Interviewer: The target is the Eubacteriales [ribosomal protein bS18]-alanine N-acetyltransferase, or possibly one domain of it: MTACEIRLMKEEDVPQVAAIEREAISPPWSEQSFLESLVLPHTLFLVAETEGEISGYCCCYRSLEEGEITNVAVRRKLRGRGIGEALLRELFRIGASEGIEAYTLEVRVSNETAIRLYGKLGFESAGIRKNFYEKPREDACIMWKR

The starting binder is this antibody Fv: VH: QVQLQESGPGLVKPSETLSLTCTVSGFSLILRDVHWVRQAPGKGLEWLGVIRVMGITDYNTPFTSRLTISVDTSKNQFSLKLSSVTAADTAVYYCARFSPSSKDHWGQGTLVTVSS VL: EIVLTQSPDFQSVTPKEKVTITCRASQSVDKVLHWYQQKPDQSPKLLIKHASTLQSGIPSRFSGSGSGTDFTLTINSLEAEDAATYYCQQMYYDPPTFGQGTKLEIK

Folding the sequences together gives this model.
């Protein structure tokens, strides 16, 4: 944890963020998608920087008192070190100061590690979306946090 | 502060396309979790479909071949198009924002009558 | 698709009575069941979210309970303004579905 800095994403982070997205998410966002989203007024995009490189990121879209977390990923070689938790806790801290009162997200039902982390962070199940993901095809668990 | 308001022609001829607009104020269209629901006279509520974050749409099965839901961010508008309408499509049409939080927002509804 | 069956379809009620409306889901929807009130010529109004969470601005005479497949909306001391049609809605599975409605009228 001491080597990890959580901060707002910058345009210069996008190449590394997109590389992480490609290894962690199917199908991945493009660099162009990140750039277009990053400049929007209602986004809270964070990165974790470890020893000068981007270790992970999360993306949240804000509408009034609600945030939708669309992406959370950590570089594969750096998983299991609490980076994802650190990203989300900082997101919640910043979000609270900006008036966000609740968050939602989707996660593959097979992703037990992520579901356990979200449960630890106060998320609860809010539904199942059949065949939500592709490659492989899989249901999503919808979760929300107040 | 959040408002949704449906608009469009109140009368549509059979076999034509019903076209409605939901105008939104008080929240960003980037968060596009807007649902369409209808209610035939004297009947219950029927969910039609949703447009979600990133523009992903999901339609109720009976409507998948006839329904298109879209967004125009430059006008803060969501749109519904239902093709090949019949008298069975006569209803009050609502746009609504449902969320996992405690807040819901419904438009006032607009009656669309399908008649020759 | 998840079918929600409400009971009763219609009830004529006296003010100050306790009223109970039930909603049964064709399979478990966990706690993701909501209750709406709709008065004539108005859009639906959310009363209860997630089975039991009373919404802001809704009188405390309204309460909800249940999980899984069996849910109940209770009005503890009915008032004349509560004459309306009530719907349950599940959002646990796609597509979201509504019960057929329960109409309450004042005697």
């Amino acid at each position: 944890m001491t080597a990890c800095e959580i901060r707002l994403m910058k345009e210069e982070d996008v190449p590394q963020v997109a590389a992480i997205e490609r290894e962690a998410i199917s199908p991945p966002w493009s660099e162009q998608s990140f750039l277009e989203s990053l400049v929007l007024p209602h986004t809270l995009f964070l990165v974790a920087e470890t020893e000068g490189e981007i270790s992970g990121y999360c993306c949240c879209y804000r509408s009034l008192e609600e945030g939708e977390i669309t992406n959370v990923a950590v570089r594969r070689k750096l998983r299991g070190r609490g980076i994802g938790e650190a990203l989300l806790r900082e997101l919640f801290r910043i979000g609270a100061s900006e008036g966000i009162e609740a968050y939602t997200l989707e996660v593959r039902v097979s992703n037990e590690t992520a579901i356990r982390l979200y449960g630890k962070l106060g998320f609860e199940s809010a539904g199942i979306r059949k065949n939500f993901y592709e490659k492989p095809r899989e249901d999503a668990c919808i979760m929300w946090k107040r | 502060q959040v408002q949704l308001q449906e608009s469009g022609p109140g009368l549509v001829k059979p076999s034509e396309t019903l076209s409605l607009t939901c105008t939104v104020s008080g929240f960003s269209l980037i968060l596009r979790d807007v649902h369409w629901v209808r209610q035939a006279p004297g009947k219950g509520l029927e969910w039609l479909g949703v447009i979600r974050v990133m523009g992903i749409t999901d339609y109720n099965t009976p409507f998948t071949s006839r329904l298109t839901i879209s967004v125009d961010t430059s006008k803060n508008q969501f749109s519904l198009k239902l093709s090949s309408v019949t008298a069975a499509d006569t209803a009050v049409y609502y746009c609504a924002r449902f969320s996992p939080s405690s807040k819901d927002h419904w438009g006032q509804g607009t009656l669309v009558t399908v008649s020759s | 698709e998840i079918v929600l069956t409400q009971s009763p379809d219609f009830q004529s009620v006296t003010p100050k009575e306790k009223v109970t409306i039930t909603c049964r889901a064709s399979q478990s929807v966990d706690k993701v069941l909501h209750w709406y009130q709709q008065k004539p010529d108005q859009s639906p109004k959310l009363l209860i979210k997630h089975a039991s969470t009373l919404q802001s601005g809704i009188p405390s005479r309204f309460s909800g309970s249940g999980s899984g497949t069996d849910f109940t909306l209770t009005i503890n001391s009915l008032e004349a303004e509560d004459a309306a049609t009530y719907y349950c809605q599940q959002m646990y599975y796609d597509p979201p579905t509504f019960g057929q409605g329960t109409k309450l009228e004042i005697k």

Where do they meet?

Designer: Mostly on the target's strands and adjoining loops. The site includes aromatic Tyr61 and Trp144, aliphatic Leu64 and Ile128, acidic Glu65, Glu66 and Glu68, and basic Arg129, Lys130 and Arg146. Numbering is sequential along each chain, and any residue I name without a chain is the target's. All structures and effects on binding here are computed, not measured.

Interviewer: Does the first step, heavy-chain M54H/P100Y, weaken or strengthen binding?

Designer: It strengthens predicted binding. Heavy-chain Met54 only grazes Trp29, whereas histidine rests against Tyr61. At heavy-chain position 100, in CDR-H3, proline's contact with Thr104 gives way to tyrosine packing against Trp144 and a backbone hydrogen bond with Glu66. Heavy-chain Arg97 and Ser99 also pick up Glu65, though light-chain His50 leaves Trp144. Pairing rings with target aromatics plausibly helps, but neither swap can take sole credit. Both carry forward.

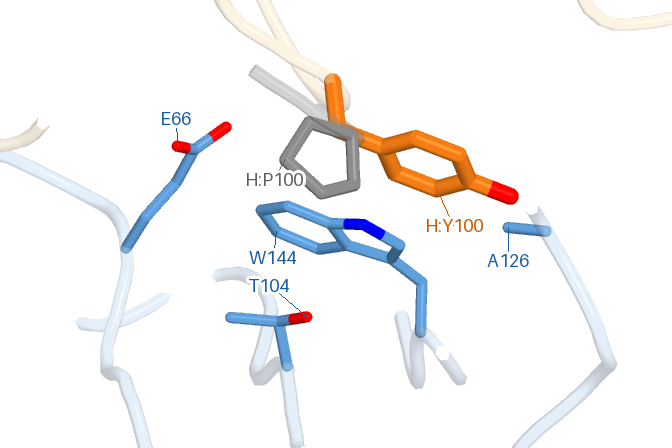
Heavy-chain P100Y, with the old side chain gray, the new one orange, and target Glu66, Thr104, Ala126 and Trp144 blue. The close-ups each come from a single predicted structure, whose polar contacts are dashed; the text goes by what most predictions agree on, which may be fewer bonds.

Interviewer: Is heavy-chain S99A/light-chain Y93V harmful or helpful to the complex?

Designer: Very harmful, the prediction says, so neither stays. Alanine lacks the hydroxyl with which heavy-chain Ser99 hydrogen-bonds to Glu65 and Glu66. In CDR-L3, light-chain Tyr93 lies against Ile128, which the smaller valine hardly reaches, and light-chain Tyr92 loses its packing there too. Either swap, or both, could be responsible.

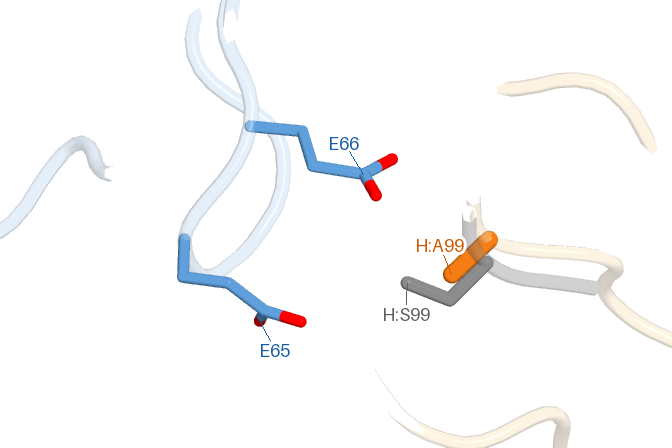
Heavy-chain S99A beside target Glu65 and Glu66.

Interviewer: Does heavy-chain Y100R/light-chain Y92W push affinity up or down?

Designer: Down, as modelled against the best design so far. Arginine gives up tyrosine's contacts with Glu66 and Trp144 and brings positive charge near Arg129. The light-chain tryptophan keeps the backbone pairing with Ile128 and extends to Ser125, but loses a hydrogen bond to Arg129. Repulsion may contribute, though this step cannot separate the swaps. Both are dropped.

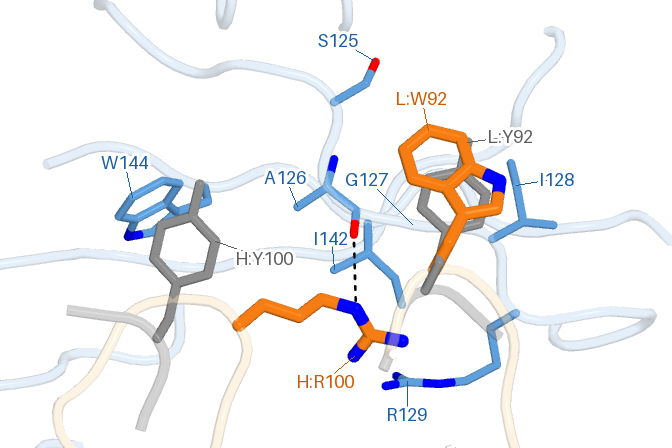
Light-chain Y92W/heavy-chain Y100R with target Ser125 through Arg129, Ile142 and Trp144.

Interviewer: Does heavy-chain I30F weaken or strengthen binding?

Designer: Neither; predicted binding is steady. This CDR-H1 isoleucine just brushes His42, while phenylalanine settles against Tyr61. The added aromatic contact brings no clear benefit, so isoleucine stays.

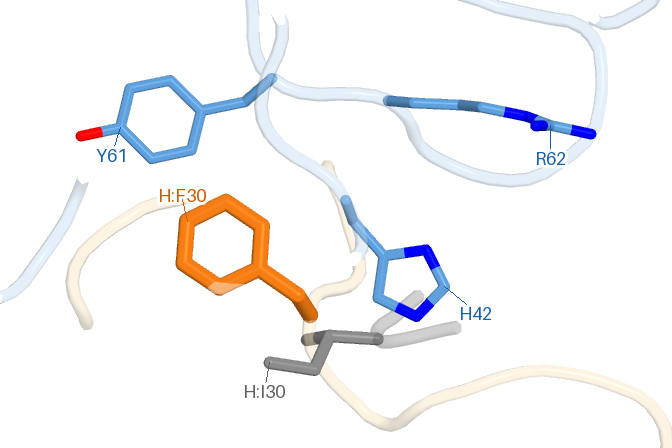
Heavy-chain I30F near target His42, Tyr61 and Arg62.

Interviewer: Is light-chain D94E harmful or helpful?

Designer: Roughly neutral in the prediction. Both acids lie against Arg129 and form a salt bridge with it, suggesting that this CDR-L3 position tolerates extra length when the charge is preserved. Aspartate remains.

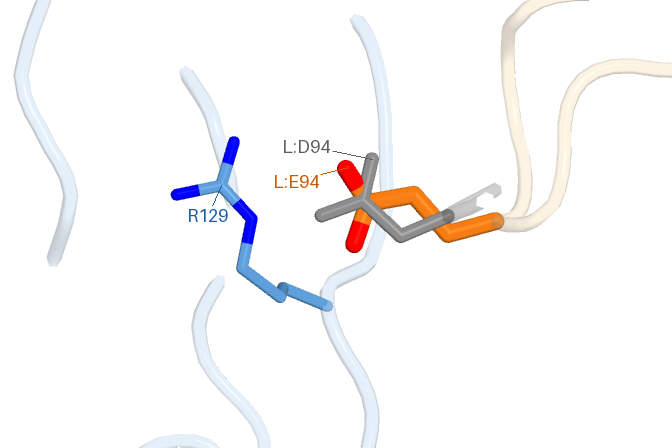
Light-chain D94E beside target Arg129.

Interviewer: I'd welcome your opinion on whether light-chain Y93D moves affinity up or down.

Designer: Computed affinity goes far down. Aspartate makes a salt bridge with Lys130, but tyrosine's packing against Ile128 is gone and the antibody docks differently. Together with the earlier valine, this suggests the position needs a large side chain covering Ile128, for which a charge pair is no substitute. Tyrosine stays.

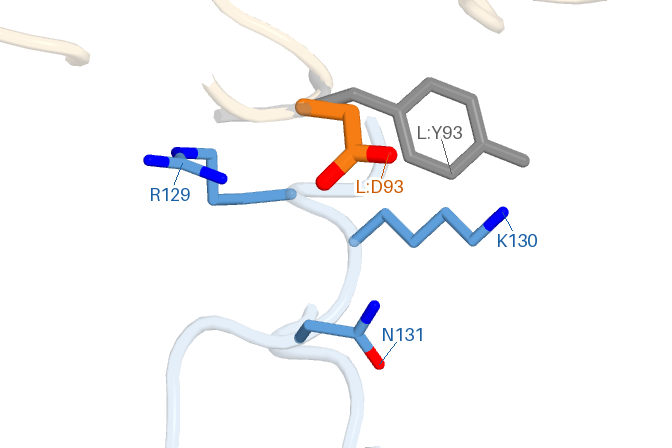
Light-chain Y93D near target Arg129, Lys130 and Asn131, with the old binder overlaid on the new pose.

Interviewer: Does heavy-chain F27I/S102Y weaken or strengthen binding?

Designer: It is expected to weaken it. Heavy-chain Phe27 leans on Leu64, whereas isoleucine finds no lasting contact. At heavy-chain position 102, serine's hydrogen bond to Glu65 is traded for tyrosine packing against Arg146. Heavy-chain Arg97 and Ser99 also let go of Glu65. Those losses seem to outweigh gains elsewhere, although each swap's share is unknown. Neither is kept.

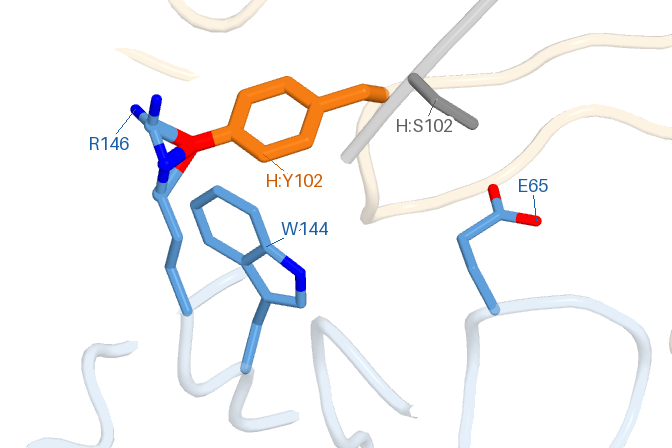
Heavy-chain S102Y with target Glu65, Trp144 and Arg146.

Interviewer: Is heavy-chain V53I harmful or helpful to the complex?

Designer: Neither, as modelled. Valine and isoleucine both sit against Tyr61 from CDR-H2. Heavy-chain Ser101 gains a hydrogen bond to Glu65 without evident benefit, and the swap is not adopted.

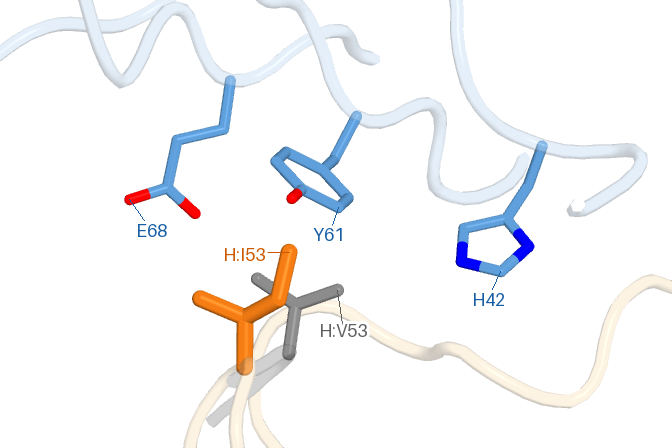
Heavy-chain V53I near target His42, Tyr61 and Glu68.

Interviewer: Does heavy-chain Y100R alone push affinity up or down?

Designer: Down, by prediction. Arginine manages to pack against Ile142 and Trp144, but loses the backbone hydrogen bond with Glu66 and again approaches Arg129. This shows the swap is unfavorable without its earlier partner, and charge repulsion would fit both steps. The best design so far keeps tyrosine.

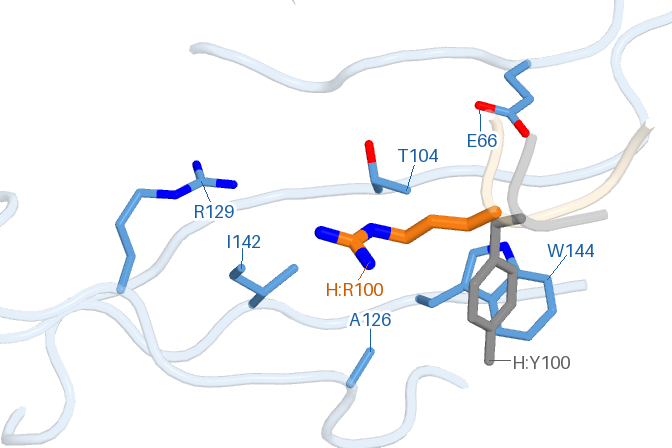
Heavy-chain Y100R among target Glu66, Arg129, Ile142 and Trp144.

Interviewer: Does heavy-chain S101H weaken or strengthen binding?

Designer: Neither; computed binding holds about level. Serine hydrogen-bonds with Glu66 and Arg146. Histidine instead packs against those two, Glu101 and Ala102, and hydrogen-bonds to Glu101, while its CDR-H3 neighbors lose bonds to Glu65 and Glu66. Gains and losses appear to cancel, and serine stays.

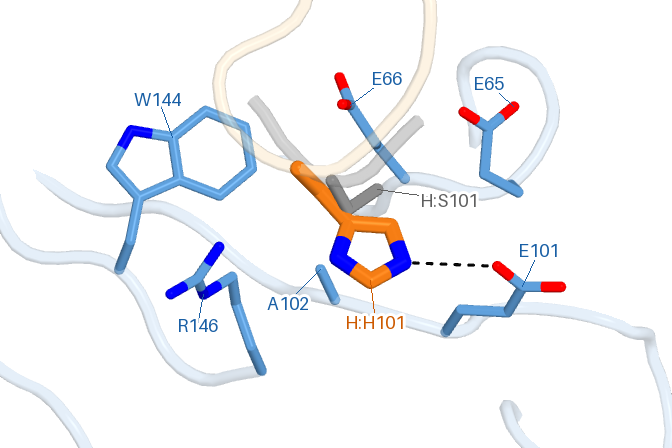
Heavy-chain S101H among target Glu65, Glu66, Glu101, Ala102 and Arg146.

Interviewer: Is heavy-chain V53L harmful or helpful?

Designer: Helpful, according to the prediction, and it carries forward. Leucine keeps valine's contact with Tyr61 and also reaches Glu68, while heavy-chain Ile30 gains a backbone hydrogen bond with Ser63. Since the equally large isoleucine makes little difference, shape probably matters: leucine branches farther from the backbone, placing its bulk farther out.

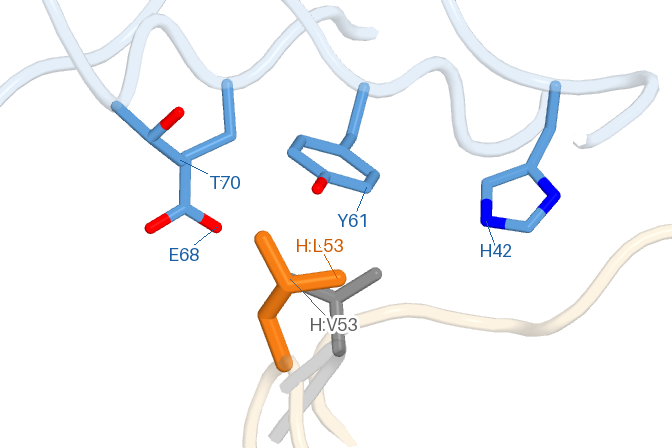
Heavy-chain V53L near target His42, Tyr61, Glu68 and Thr70.

Interviewer: What is your view on heavy-chain S99K: affinity up or down?

Designer: Sharply down in the prediction. Lysine forms a salt bridge with Glu66, replacing serine's hydrogen bonds to Glu65 and Glu66. The antibody shifts, and CDR-H1 loses contacts with His42, Ser63 and Leu64. The charge suits this acidic patch, but I infer that the long side chain does not fit the original arrangement. Serine is retained.

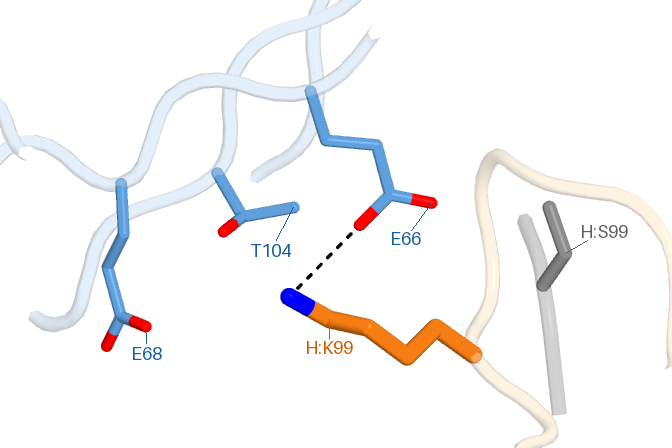
Heavy-chain S99K near target Glu66, Glu68 and Thr104, with the old binder overlaid on the new pose.

Interviewer: Does heavy-chain R52D weaken or strengthen binding?

Designer: It weakens modelled binding. Heavy-chain Arg52 packs against Arg129 despite their like charges. Aspartate might seem a natural partner, but it makes no stable target contact, and heavy-chain Leu53 loses Glu68. It is probably too short to exploit the opposite charge, so arginine stays.

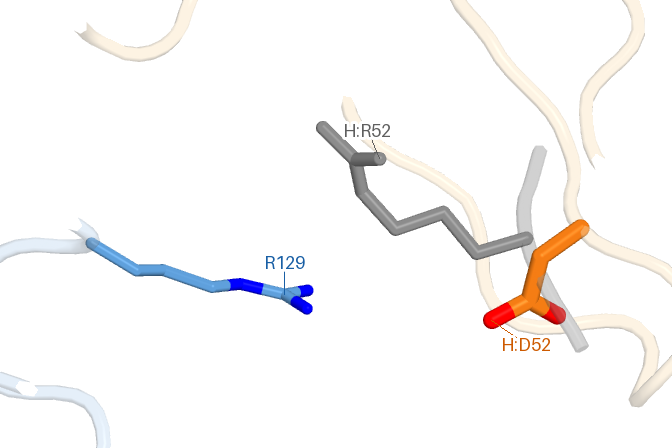
Heavy-chain R52D beside target Arg129.

Interviewer: Is heavy-chain L29G harmful or helpful to the complex?

Designer: It is predicted to help, and it is kept. Leucine in CDR-H1 rests against Pro41 and His42, while glycine has no persistent target contact. Elsewhere, heavy-chain Ser102 gains packing against Glu66 and light-chain Val32 loses Ala126. These contacts don't readily explain the gain; glycine may let the loop relax, but that is conjecture.

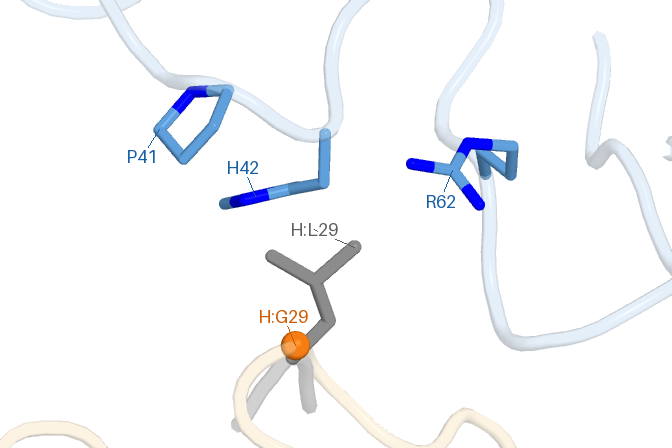
Heavy-chain L29G near target Pro41, His42 and Arg62.

Interviewer: Which design is best overall?

Designer: The one carrying heavy-chain L29G/V53L/M54H/P100Y, with the light chain unchanged. It is predicted to bind far better than the start, with a confidently modelled interface: VH: QVQLQESGPGLVKPSETLSLTCTVSGFSGILRDVHWVRQAPGKGLEWLGVIRLHGITDYNTPFTSRLTISVDTSKNQFSLKLSSVTAADTAVYYCARFSYSSKDHWGQGTLVTVSS VL: EIVLTQSPDFQSVTPKEKVTITCRASQSVDKVLHWYQQKPDQSPKLLIKHASTLQSGIPSRFSGSGSGTDFTLTINSLEAEDAATYYCQQMYYDPPTFGQGTKLEIK

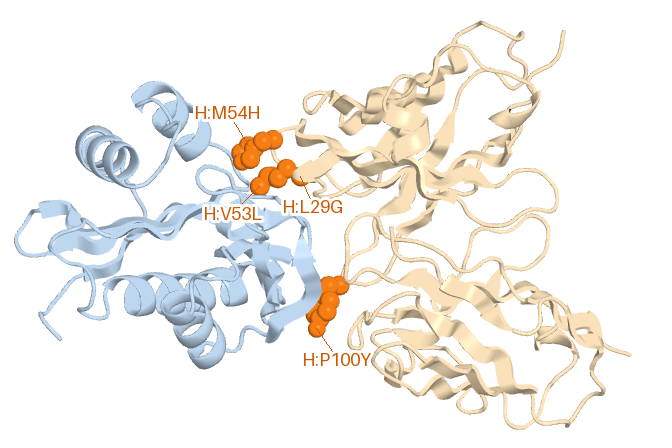
The whole final complex, with the target pale blue, the binder pale orange, and side chains that differ from the start as orange spheres.

Interviewer: What does this target want from a binder?

Designer: The predictions favor a polar grip on its acidic patch, flanked by hydrophobic packing. Heavy-chain Arg32 and Arg97 supply salt bridges across Glu65, Glu66 and Glu68, while small heavy-chain Ser99 and Ser102 supply hydrogen bonds. Around them, the favored design sets heavy-chain Tyr100 against Trp144, heavy-chain Phe27 against Leu64, and heavy-chain Leu53 and His54 against Tyr61, with glycine at heavy-chain position 29. Light-chain Tyr92 and Tyr93 cover Ile128, and either acid at light-chain position 94 pairs with Arg129.

They disfavor arginine at heavy-chain position 100, shortening heavy-chain Arg52 to aspartate, and especially trading heavy-chain Ser99 or light-chain Tyr93 for a salt bridge that comes with a displaced antibody.